# Side-chain swaps in a minibinder against a DUF5063 protein

Target, a DUF5063 domain-containing protein from Bacteroidota: MEKEEKVIYSHQVAEFAASANEYCKYLESTRDISGIEILKVLQRLLPYIYLRGSLLPLLEPVLEEPNKKTVTEFDWTRMHENLLSKLGSNDPFPVIVSLGDPADGLYTGSISENLSDIYQDLKDFIVSYKSGNEEVMHDAVWEVLMNFEEFWGKKLLNVLTAIHDVLYSEDDTIADNEQNEDDETV

Starting minibinder, 67 residues: NEPTEAEAEAMWSLGLRLLVQLHEAGDISPEDYQELEKRLHPASLSEIRGVFDEILEIRARAEAARQ

A model of the two together, with the target as the first chain:
């Protein structure tokens, strides 16, 4: 029998927690960063978070009451408004909702809303996970995996597709370090 | 003396990332990894620097061993 090493201290949970915290801290510090620079960073962070989320262990909750939520509607709105202001016309994207009916699948999503929703779920996890109370930490791992499966996992994939289209589209809004093509002839 | 909350947050985040990197590289035993992680999460403002410094020492030993 193992010496009862708790799953909440496992490599898989620790790596997820580190990557989730990096996402949250980055978004909290974007006041002076352009929308395109934000998307360049997130195109690397989001796939990693998805990978680590998919590796989280399946647990069952141990507490009778849900963990306390930390991100308020005010916190969410501030994050959303900051990101939206930076993304502007890059923010909306088409999303296909799988309904089983072929005609009903196309809706408009928002990069800033999806990033803020992901932030809310990950930040609530991080605060609970850092508590040091092992039952609260346990239920935080359970809840964040449940929410990965039901909510933020799909939101992440949708927004990653939208980010890819913004960064690598063929229109003249490509925001890379593009300079005048004439500079190449100097 | 005692780190600010912002500094402690940075030590927690970087410390956890370093522990994971050491584990991935095989530079820390599973026992030491889990023990340091258990101390890192609830570490107070007065404790977090000590835990963080232990993690840095392990990394430095591992880097020195590759020279």
């Amino acid at each position: 029998m193992e010496k009862e090493e708790k799953v909440i201290y496992s490599h898989q949970v620790a790596e997820f927690a580190a990557s989730a915290n990096e996402y949250c801290k980055y978004l909290e510090s974007t006041r002076d960063i352009s929308g395109i620079e934000i998307l360049k960073v997130l195109q690397r962070l989001l796939p990693y978070i998805y990978l680590r989320g998919s590796l989280l262990p399946l647990l069952e909750p141990v507490l009778e009451e849900p963990n306390k939520k930390t991100v308020t509607e005010f916190d969410w709105t501030r994050m959303h408004e900051n990101l939206l202001s930076k993304l502007g016309s890059n923010d909306p994207f088409p999303v296909i909702v799988s309904l089983g009916d072929p005609a009903d699948g196309l809706y408009t999503g928002s990069i800033s809303e999806n990033l803020s929703d992901i932030y809310q779920d990950l930040k609530d996890f991080i605060v609970s996970y850092k508590s040091g109370n092992e039952e609260v930490m346990h239920d935080a791992v359970w809840e964040v995996l449940m929410n990965f499966e039901e909510f933020w996992g799909k939101k992440l994939l949708n927004v990653l597709t939208a980010i890819h289209d913004v960064l690598y589209s063929e229109d003249d809004t490509i925001a890379d370090n593009e300079q005048n093509e004439d500079d190449e002839t100097v | 003396n005692e780190p600010t909350e912002a500094e402690a947050e940075a030590m927690w985040s970087l410390g956890l990332r370093l522990l994971v990197q050491l584990h991935e590289a095989g530079d820390i035993s599973p026992e030491d990894y889990q023990e340091l992680e258990k101390r890192l999460h609830p570490a107070s403002l007065s404790e977090i620097r000590g835990v963080f410094d232990e993690i840095l020492e392990i990394r430095a030993r591992a880097e020195a061993a590759r020279q």

The site was mostly helical. The target's small Ala14 and Ala18 lay among polar His11, Glu15, Asn21, Glu22 and Lys25, and the surface extended to Tyr9, Tyr129, Lys130 and Met137. The binder's first helix ran along the alanines and their polar neighbors and reached Lys130, while its second helix faced the tyrosines. All structures and changes in binding described here were predicted by computation, and none was checked by experiment.

## Trial 1: E24L

E24L lowered predicted affinity relative to the starting design. In the binder's first helix, Glu24 had rested against the target's His11 and formed a hydrogen bond with it. A leucine side chain cannot make that bond, which may explain the loss, although the variant could not be placed reliably on the target.

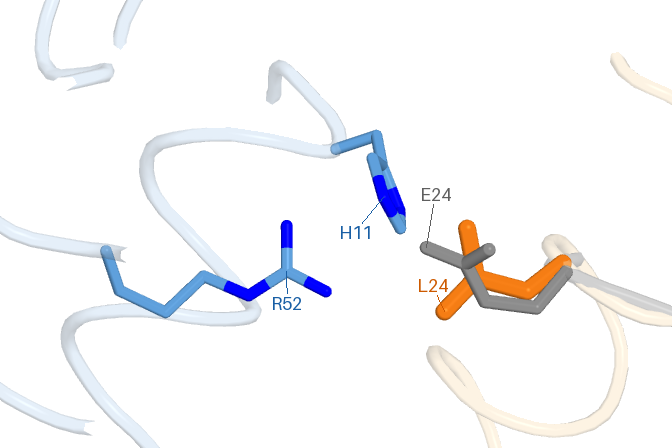
E24L overlaid on the earlier pose near target His11 and Arg52, with the old side chain gray, the new one orange and target residues blue. Dashes in these pictures mark polar contacts in a single prediction; the text follows the consensus of the predictions, so the two can differ.

## Trial 2: Q34N+K38F

With Q34N+K38F, computed binding went down. Gln34 and Lys38, in the binder's second helix, had both leaned on the target's Tyr9. Shortening one or putting a rigid ring on the other could have spoiled that fit, but the new arrangement was too uncertain to tell.

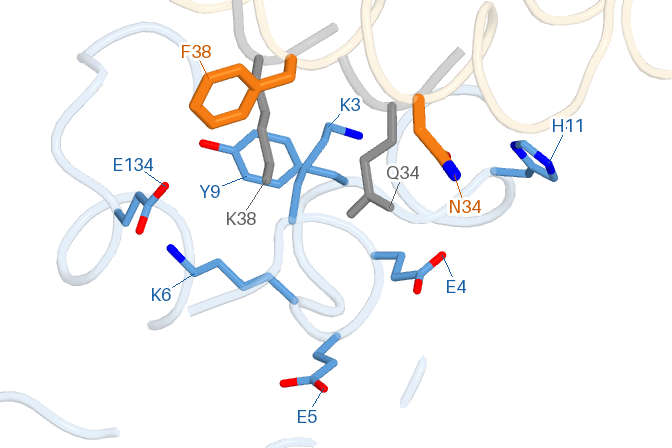
Q34N+K38F, with target residues including Tyr9, His11 and Glu134.

## Trial 3: E9F+E24P

The pair E9F+E24P was computed to be unfavorable. It removed the first-helix glutamates that had formed a salt bridge to target Lys130 and a hydrogen bond to target His11, respectively. Proline can also distort a helix. No dependable model of the complex emerged, and neither swap could be blamed alone.

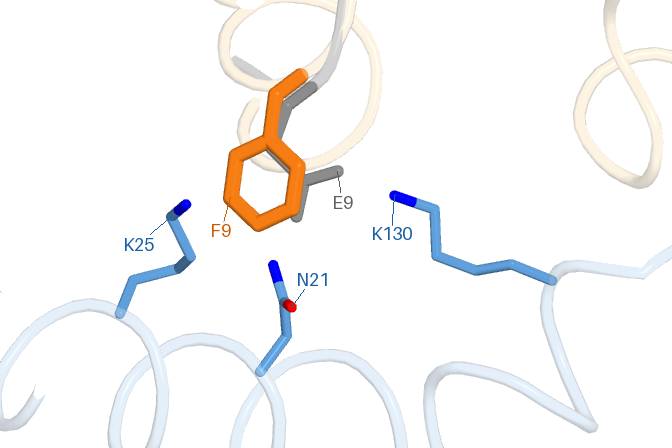
E9F superimposed on the earlier pose, beside target Asn21, Lys25 and Lys130.

## Trial 4: H41F

After H41F, predicted affinity was lower. His41, in the binder's second helix, had nestled against the target's Tyr129 and Met137. Such neighbors might seem to suit phenylalanine, but its somewhat larger ring may have fitted poorly. The variant's binding mode remained unresolved.

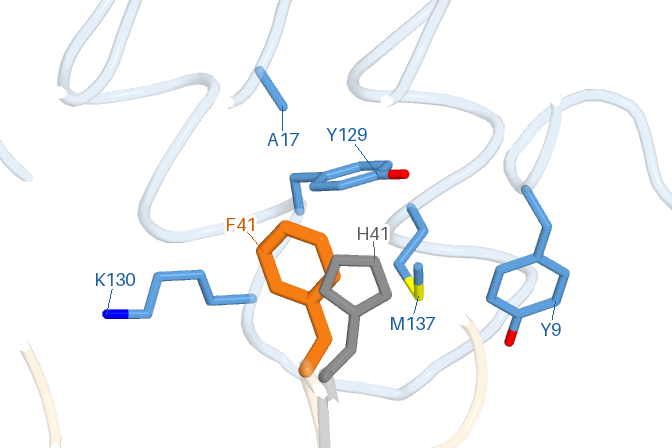
H41F laid onto the earlier pose, near target Tyr129, Lys130 and Met137.

## Trial 5: E9L+L16R

E9L+L16R reduced computed binding. The binder's Leu16 had covered target Ala14 and Ala18, a nonpolar patch with little to offer a charged arginine. Leucine at binder position 9 also gave up the salt bridge to target Lys130. Either cost was plausible, and there was no trustworthy structure to distinguish them.

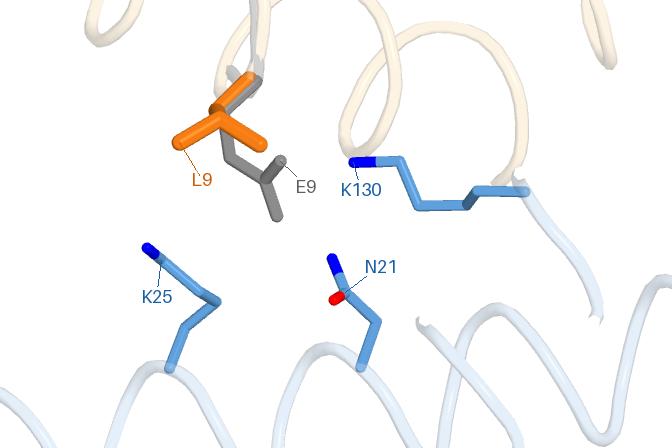
E9L mapped onto the earlier pose, with target Asn21, Lys25 and Lys130.

## Trial 6: R17H+K38V

Predicted affinity for R17H+K38V was lower, so the starting design remained the current lead. Binder Arg17 had lain over target Ala18 and paired with Glu22, while binder Lys38 had touched target Tyr9. The shorter replacements may have failed to reach those partners, though their placement was uncertain.

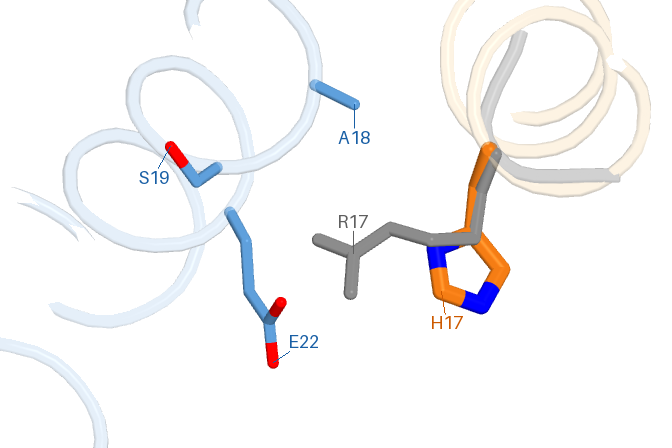
R17H overlaid on the earlier pose, next to target Ala18, Ser19 and Glu22.

## Trial 7: E37I

With E37I, computed binding went up sharply, and this variant became the current lead. In the binder's second helix, Glu37 had contacted target Tyr9 and hydrogen-bonded to Tyr129. Ile37 kept the Tyr9 contact without the bond. A nonpolar side chain probably suited the aromatic ring better than a carboxylate, which is costly to withdraw from water.

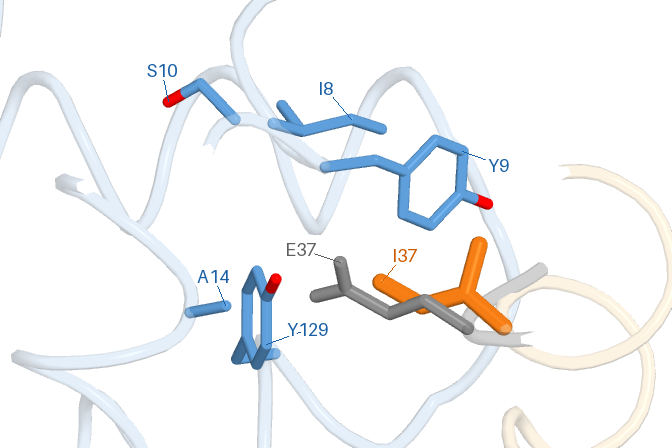
E37I among target Tyr9, Ala14 and Tyr129.

## Trial 8: I37W

I37W was computed to be strongly unfavorable against the current lead. Whereas binder Ile37 had sat against target Tyr9, the tryptophan variant found no convincing position on the target. Hydrophobicity alone was apparently insufficient, and the bulky indole may have exceeded the available space.

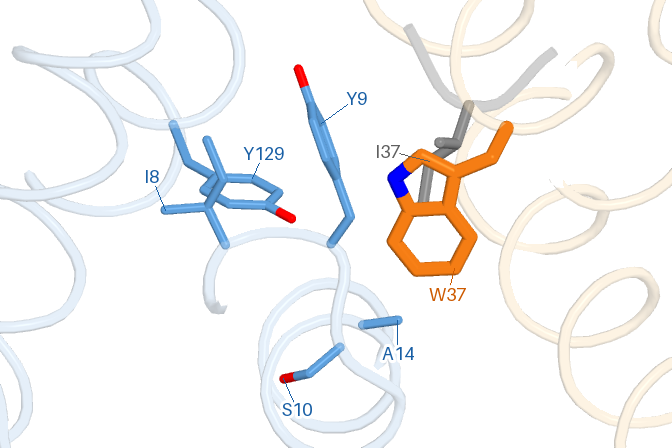
I37W with target Ile8, Tyr9, Ala14 and Tyr129.

## Trial 9: E9K+L16I

E9K+L16I gave much lower predicted affinity. Binder Glu9 had lain beside target Lys25 and Lys130, so reversing its charge likely brought repulsion. Binder Leu16 had spanned target Ala14, Ala17 and Ala18, which isoleucine, branching nearer the backbone, might cover less well. The complex was poorly defined, leaving each swap's share unknown.

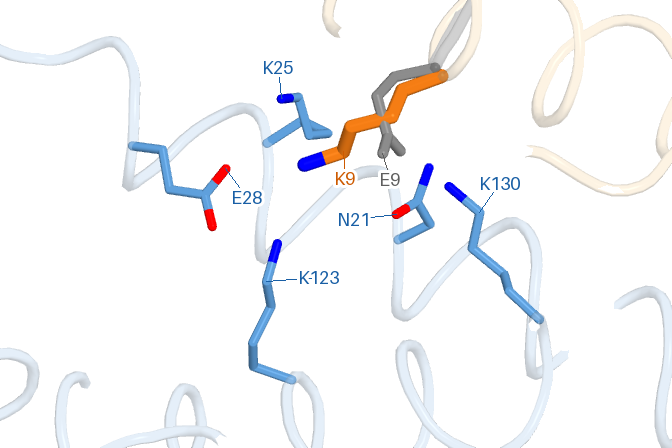
E9K superimposed on the earlier pose, near target Lys25, Glu28 and Lys130.

## Trial 10: R17P

R17P raised predicted affinity greatly and joined E37I in the current lead. Pro17 preserved the first helix's contact with target Ala18 but lost arginine's salt bridge to Glu22. Elsewhere, binder Pro42 met target Lys130, and binder His41 drew away from target Tyr129 and Met137. The binder may have settled differently, but these contacts did not readily explain so large a gain.

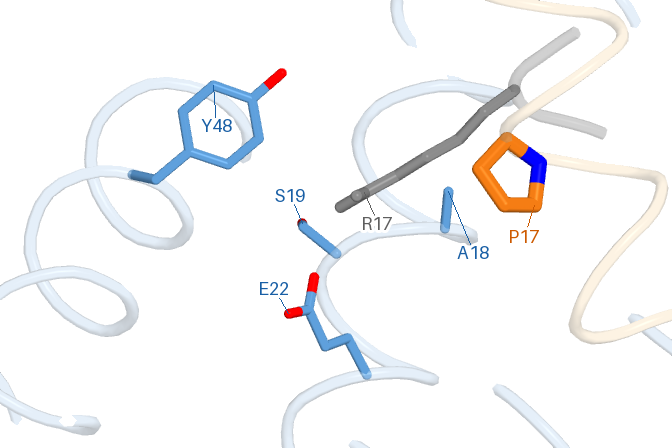
R17P beside target Ala18, Glu22 and Tyr48.

## Trial 11: V20S+I37Y

For V20S+I37Y, computed binding fell steeply. Binder Val20 had packed against target Ala14 and Glu15, whereas Ser20 hydrogen-bonded to His11. Binder Tyr37 kept the contact with target Tyr9, reached Ala14 and bonded to Tyr129, but binder Trp12 lost touch with Tyr129. The added hydrogen bonds perhaps failed to repay the loss of nonpolar packing or the cost of fitting a larger ring.

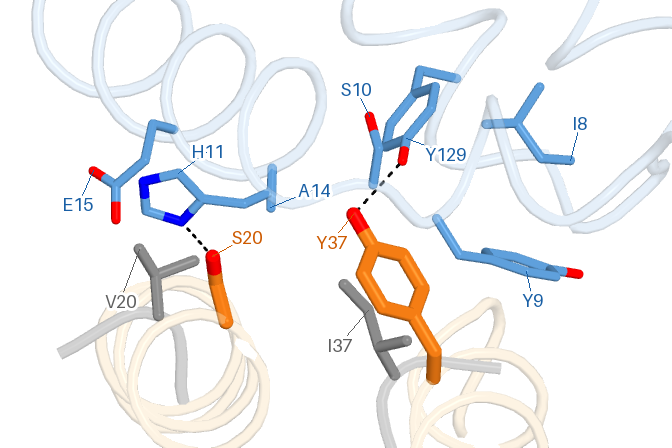
V20S+I37Y with target Tyr9, His11, Ala14, Glu15 and Tyr129.

## Trial 12: E9S

On its own, E9S was computed to be unfavorable. The salt bridge from binder Glu9 to target Lys130 became a hydrogen bond from serine. Charge pairing seemed to matter in this design, and gains elsewhere, including a salt bridge from binder Lys38 to target Glu134, did not compensate.

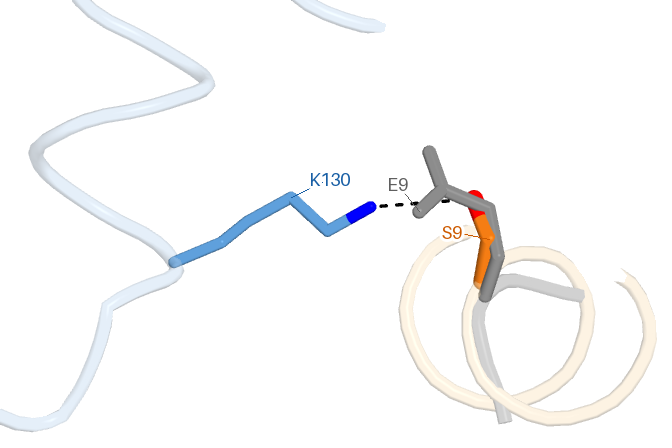
E9S and the target's Lys130.

## Trial 13: H23D+H41V

H23D+H41V made predicted affinity much higher, and both swaps entered the current lead. In the first helix, Asp23 touched and hydrogen-bonded to target His11, as histidine had. Binder His41 had by then only grazed target Lys130 and Gly132, whereas Val41 settled against Tyr129. Binder Glu9 also gained contacts with target Asn21 and Lys25. Compact nonpolar packing or a better partner for His11 could have helped, but neither swap was tried alone.

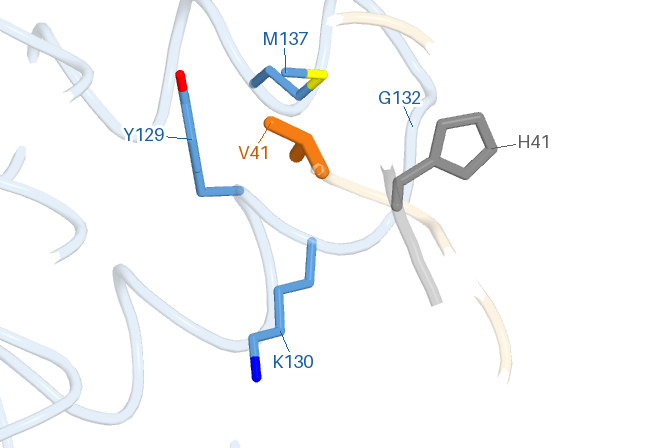
H41V near target Tyr129, Lys130, Gly132 and Met137.

## Trial 14: E9A+V20N

With E9A+V20N, computed binding went down markedly. Binder Ala9 merely brushed target Asn21 and Lys25 and could not pair with Lys130. Binder Asn20 formed hydrogen bonds to target Glu15 and the His11 backbone, in an area where valine had supplied nonpolar contact. As in trial 11, a polar residue at position 20 accompanied a large loss, but a second swap again clouded the cause.

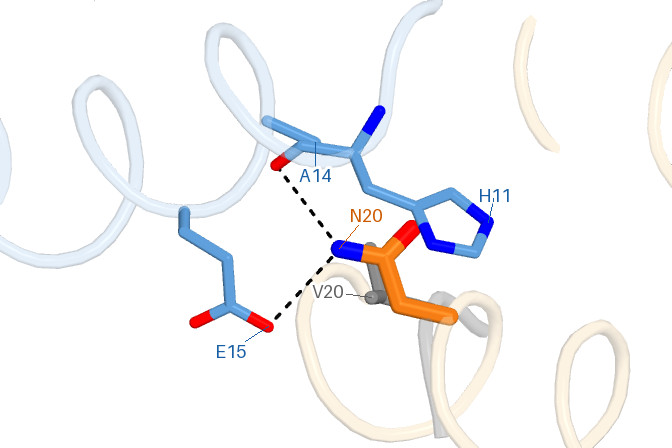
V20N alongside target His11, Ala14 and Glu15.

## Trial 15: Q34R

Q34R left predicted affinity about the same and was not kept. In the current lead, Gln34 only skimmed the target's Glu4, Glu5 and Tyr9, and arginine made no lasting contact. Nearby acidic loop residues were evidently no guarantee of a salt bridge.

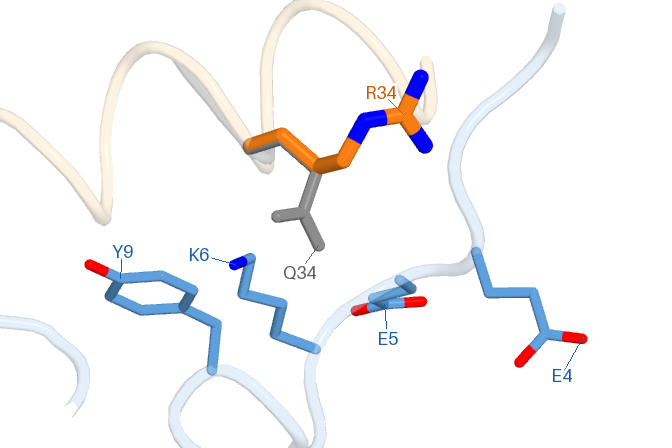
Q34R with target Glu4, Glu5, Lys6 and Tyr9.

## Trial 16: E9S+Q34K

E9S+Q34K was computed to be roughly neutral, so the current lead stood. Binder Ser9 lost the salt bridge to target Lys130 but retained the Asn21 hydrogen bond and Lys25 contact, while binder Lys34 scarcely reached target Lys3. Those retained contacts may explain why serine was tolerated better than in trial 12, although a contribution from Q34K could not be excluded.

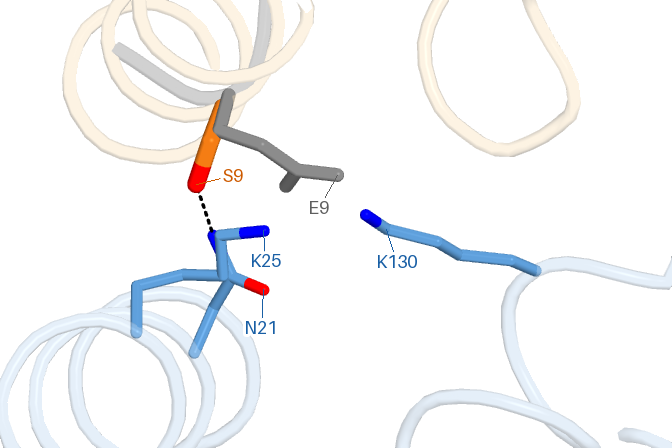
E9S among target Asn21, Lys25 and Lys130.

## Trial 17: W12S+V41E

Following W12S+V41E, predicted affinity was far lower. Trp12, in the binder's first helix, had stretched across target Ala17, Asn21, Ile126, Tyr129 and Lys130, a surface serine is too small to cover. Glu41 introduced a charge where valine had met target Tyr129. Either swap could have undermined the interface, which could no longer be modelled with confidence.

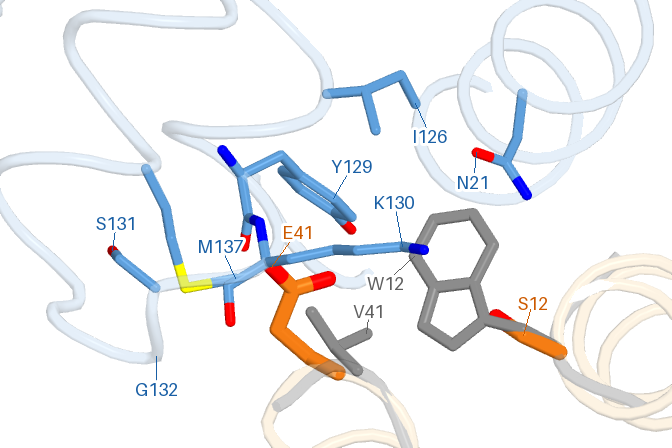
W12S+V41E laid onto the earlier pose, with target Asn21, Ile126, Tyr129 and Lys130.

## Trial 18: P17R

The reversal P17R left computed binding essentially unchanged, and proline stayed. Binder Arg17 still touched target Ala18 and restored the salt bridge to Glu22, while binder Glu24 lost contact with target His11. Proline's advantage in trial 10 thus appeared to depend on the surrounding sequence, which had since acquired H23D+H41V.

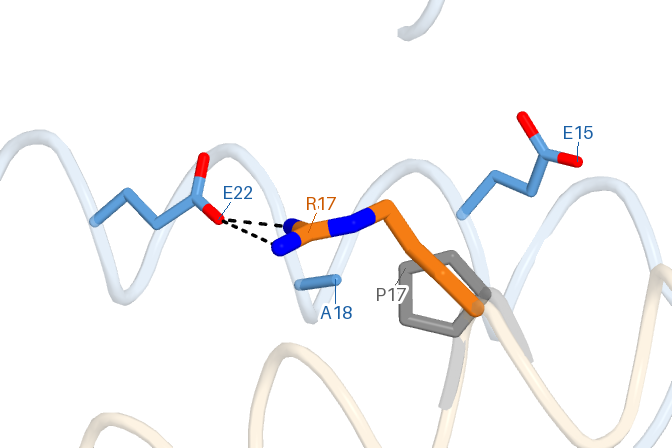
P17R next to target Glu15, Ala18 and Glu22.

## The best design

The design from trial 13 ranked best overall. It carried R17P+H23D+E37I+H41V, and its predicted affinity was far higher than that of the start.

Final sequence: NEPTEAEAEAMWSLGLPLLVQLDEAGDISPEDYQELIKRLVPASLSEIRGVFDEILEIRARAEAARQ

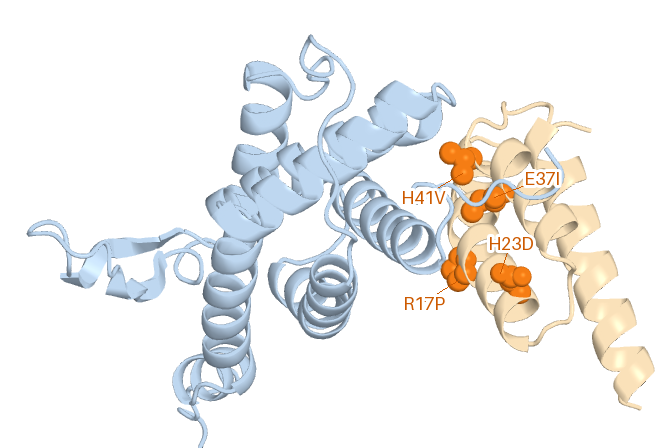
The whole final complex, with the target pale blue, the binder pale orange and the side chains changed by R17P+H23D+E37I+H41V as orange spheres.

## What this target wants from a binder

The predictions favored a nonpolar center with carefully sized side chains. On the binder's first helix, the large ring of Trp12 spanned the target from Ala17 and Asn21 to Tyr129, Leu16 covered target Ala18, and Val20 lay against target His11 and Glu15. Support for these three came from contacts and paired swaps only. On the second helix, the clearest preference was for isoleucine at position 37 against target Tyr9, and a compact valine at 41 fitted against Tyr129.

Around that center, the best model used polar partners: binder Asp23 and Glu24 beside target His11, binder Ser13 bonded to target Asn21 and Glu22, and binder Glu9 facing target Lys25 and Lys130. Serine at position 9 was tolerated in only one of two settings. In the final design, position 17 accepted proline or arginine, and position 34 appeared to matter little.

The predictions disfavored tryptophan at 37, phenylalanine at 41 and leucine at 24. Paired swaps also cautioned against shrinking Trp12, placing positive charge at 9 or 16, making position 20 polar, or putting an acid at 41. Overall, they favored well-fitted nonpolar packing over extra hydrogen bonds gained at its expense.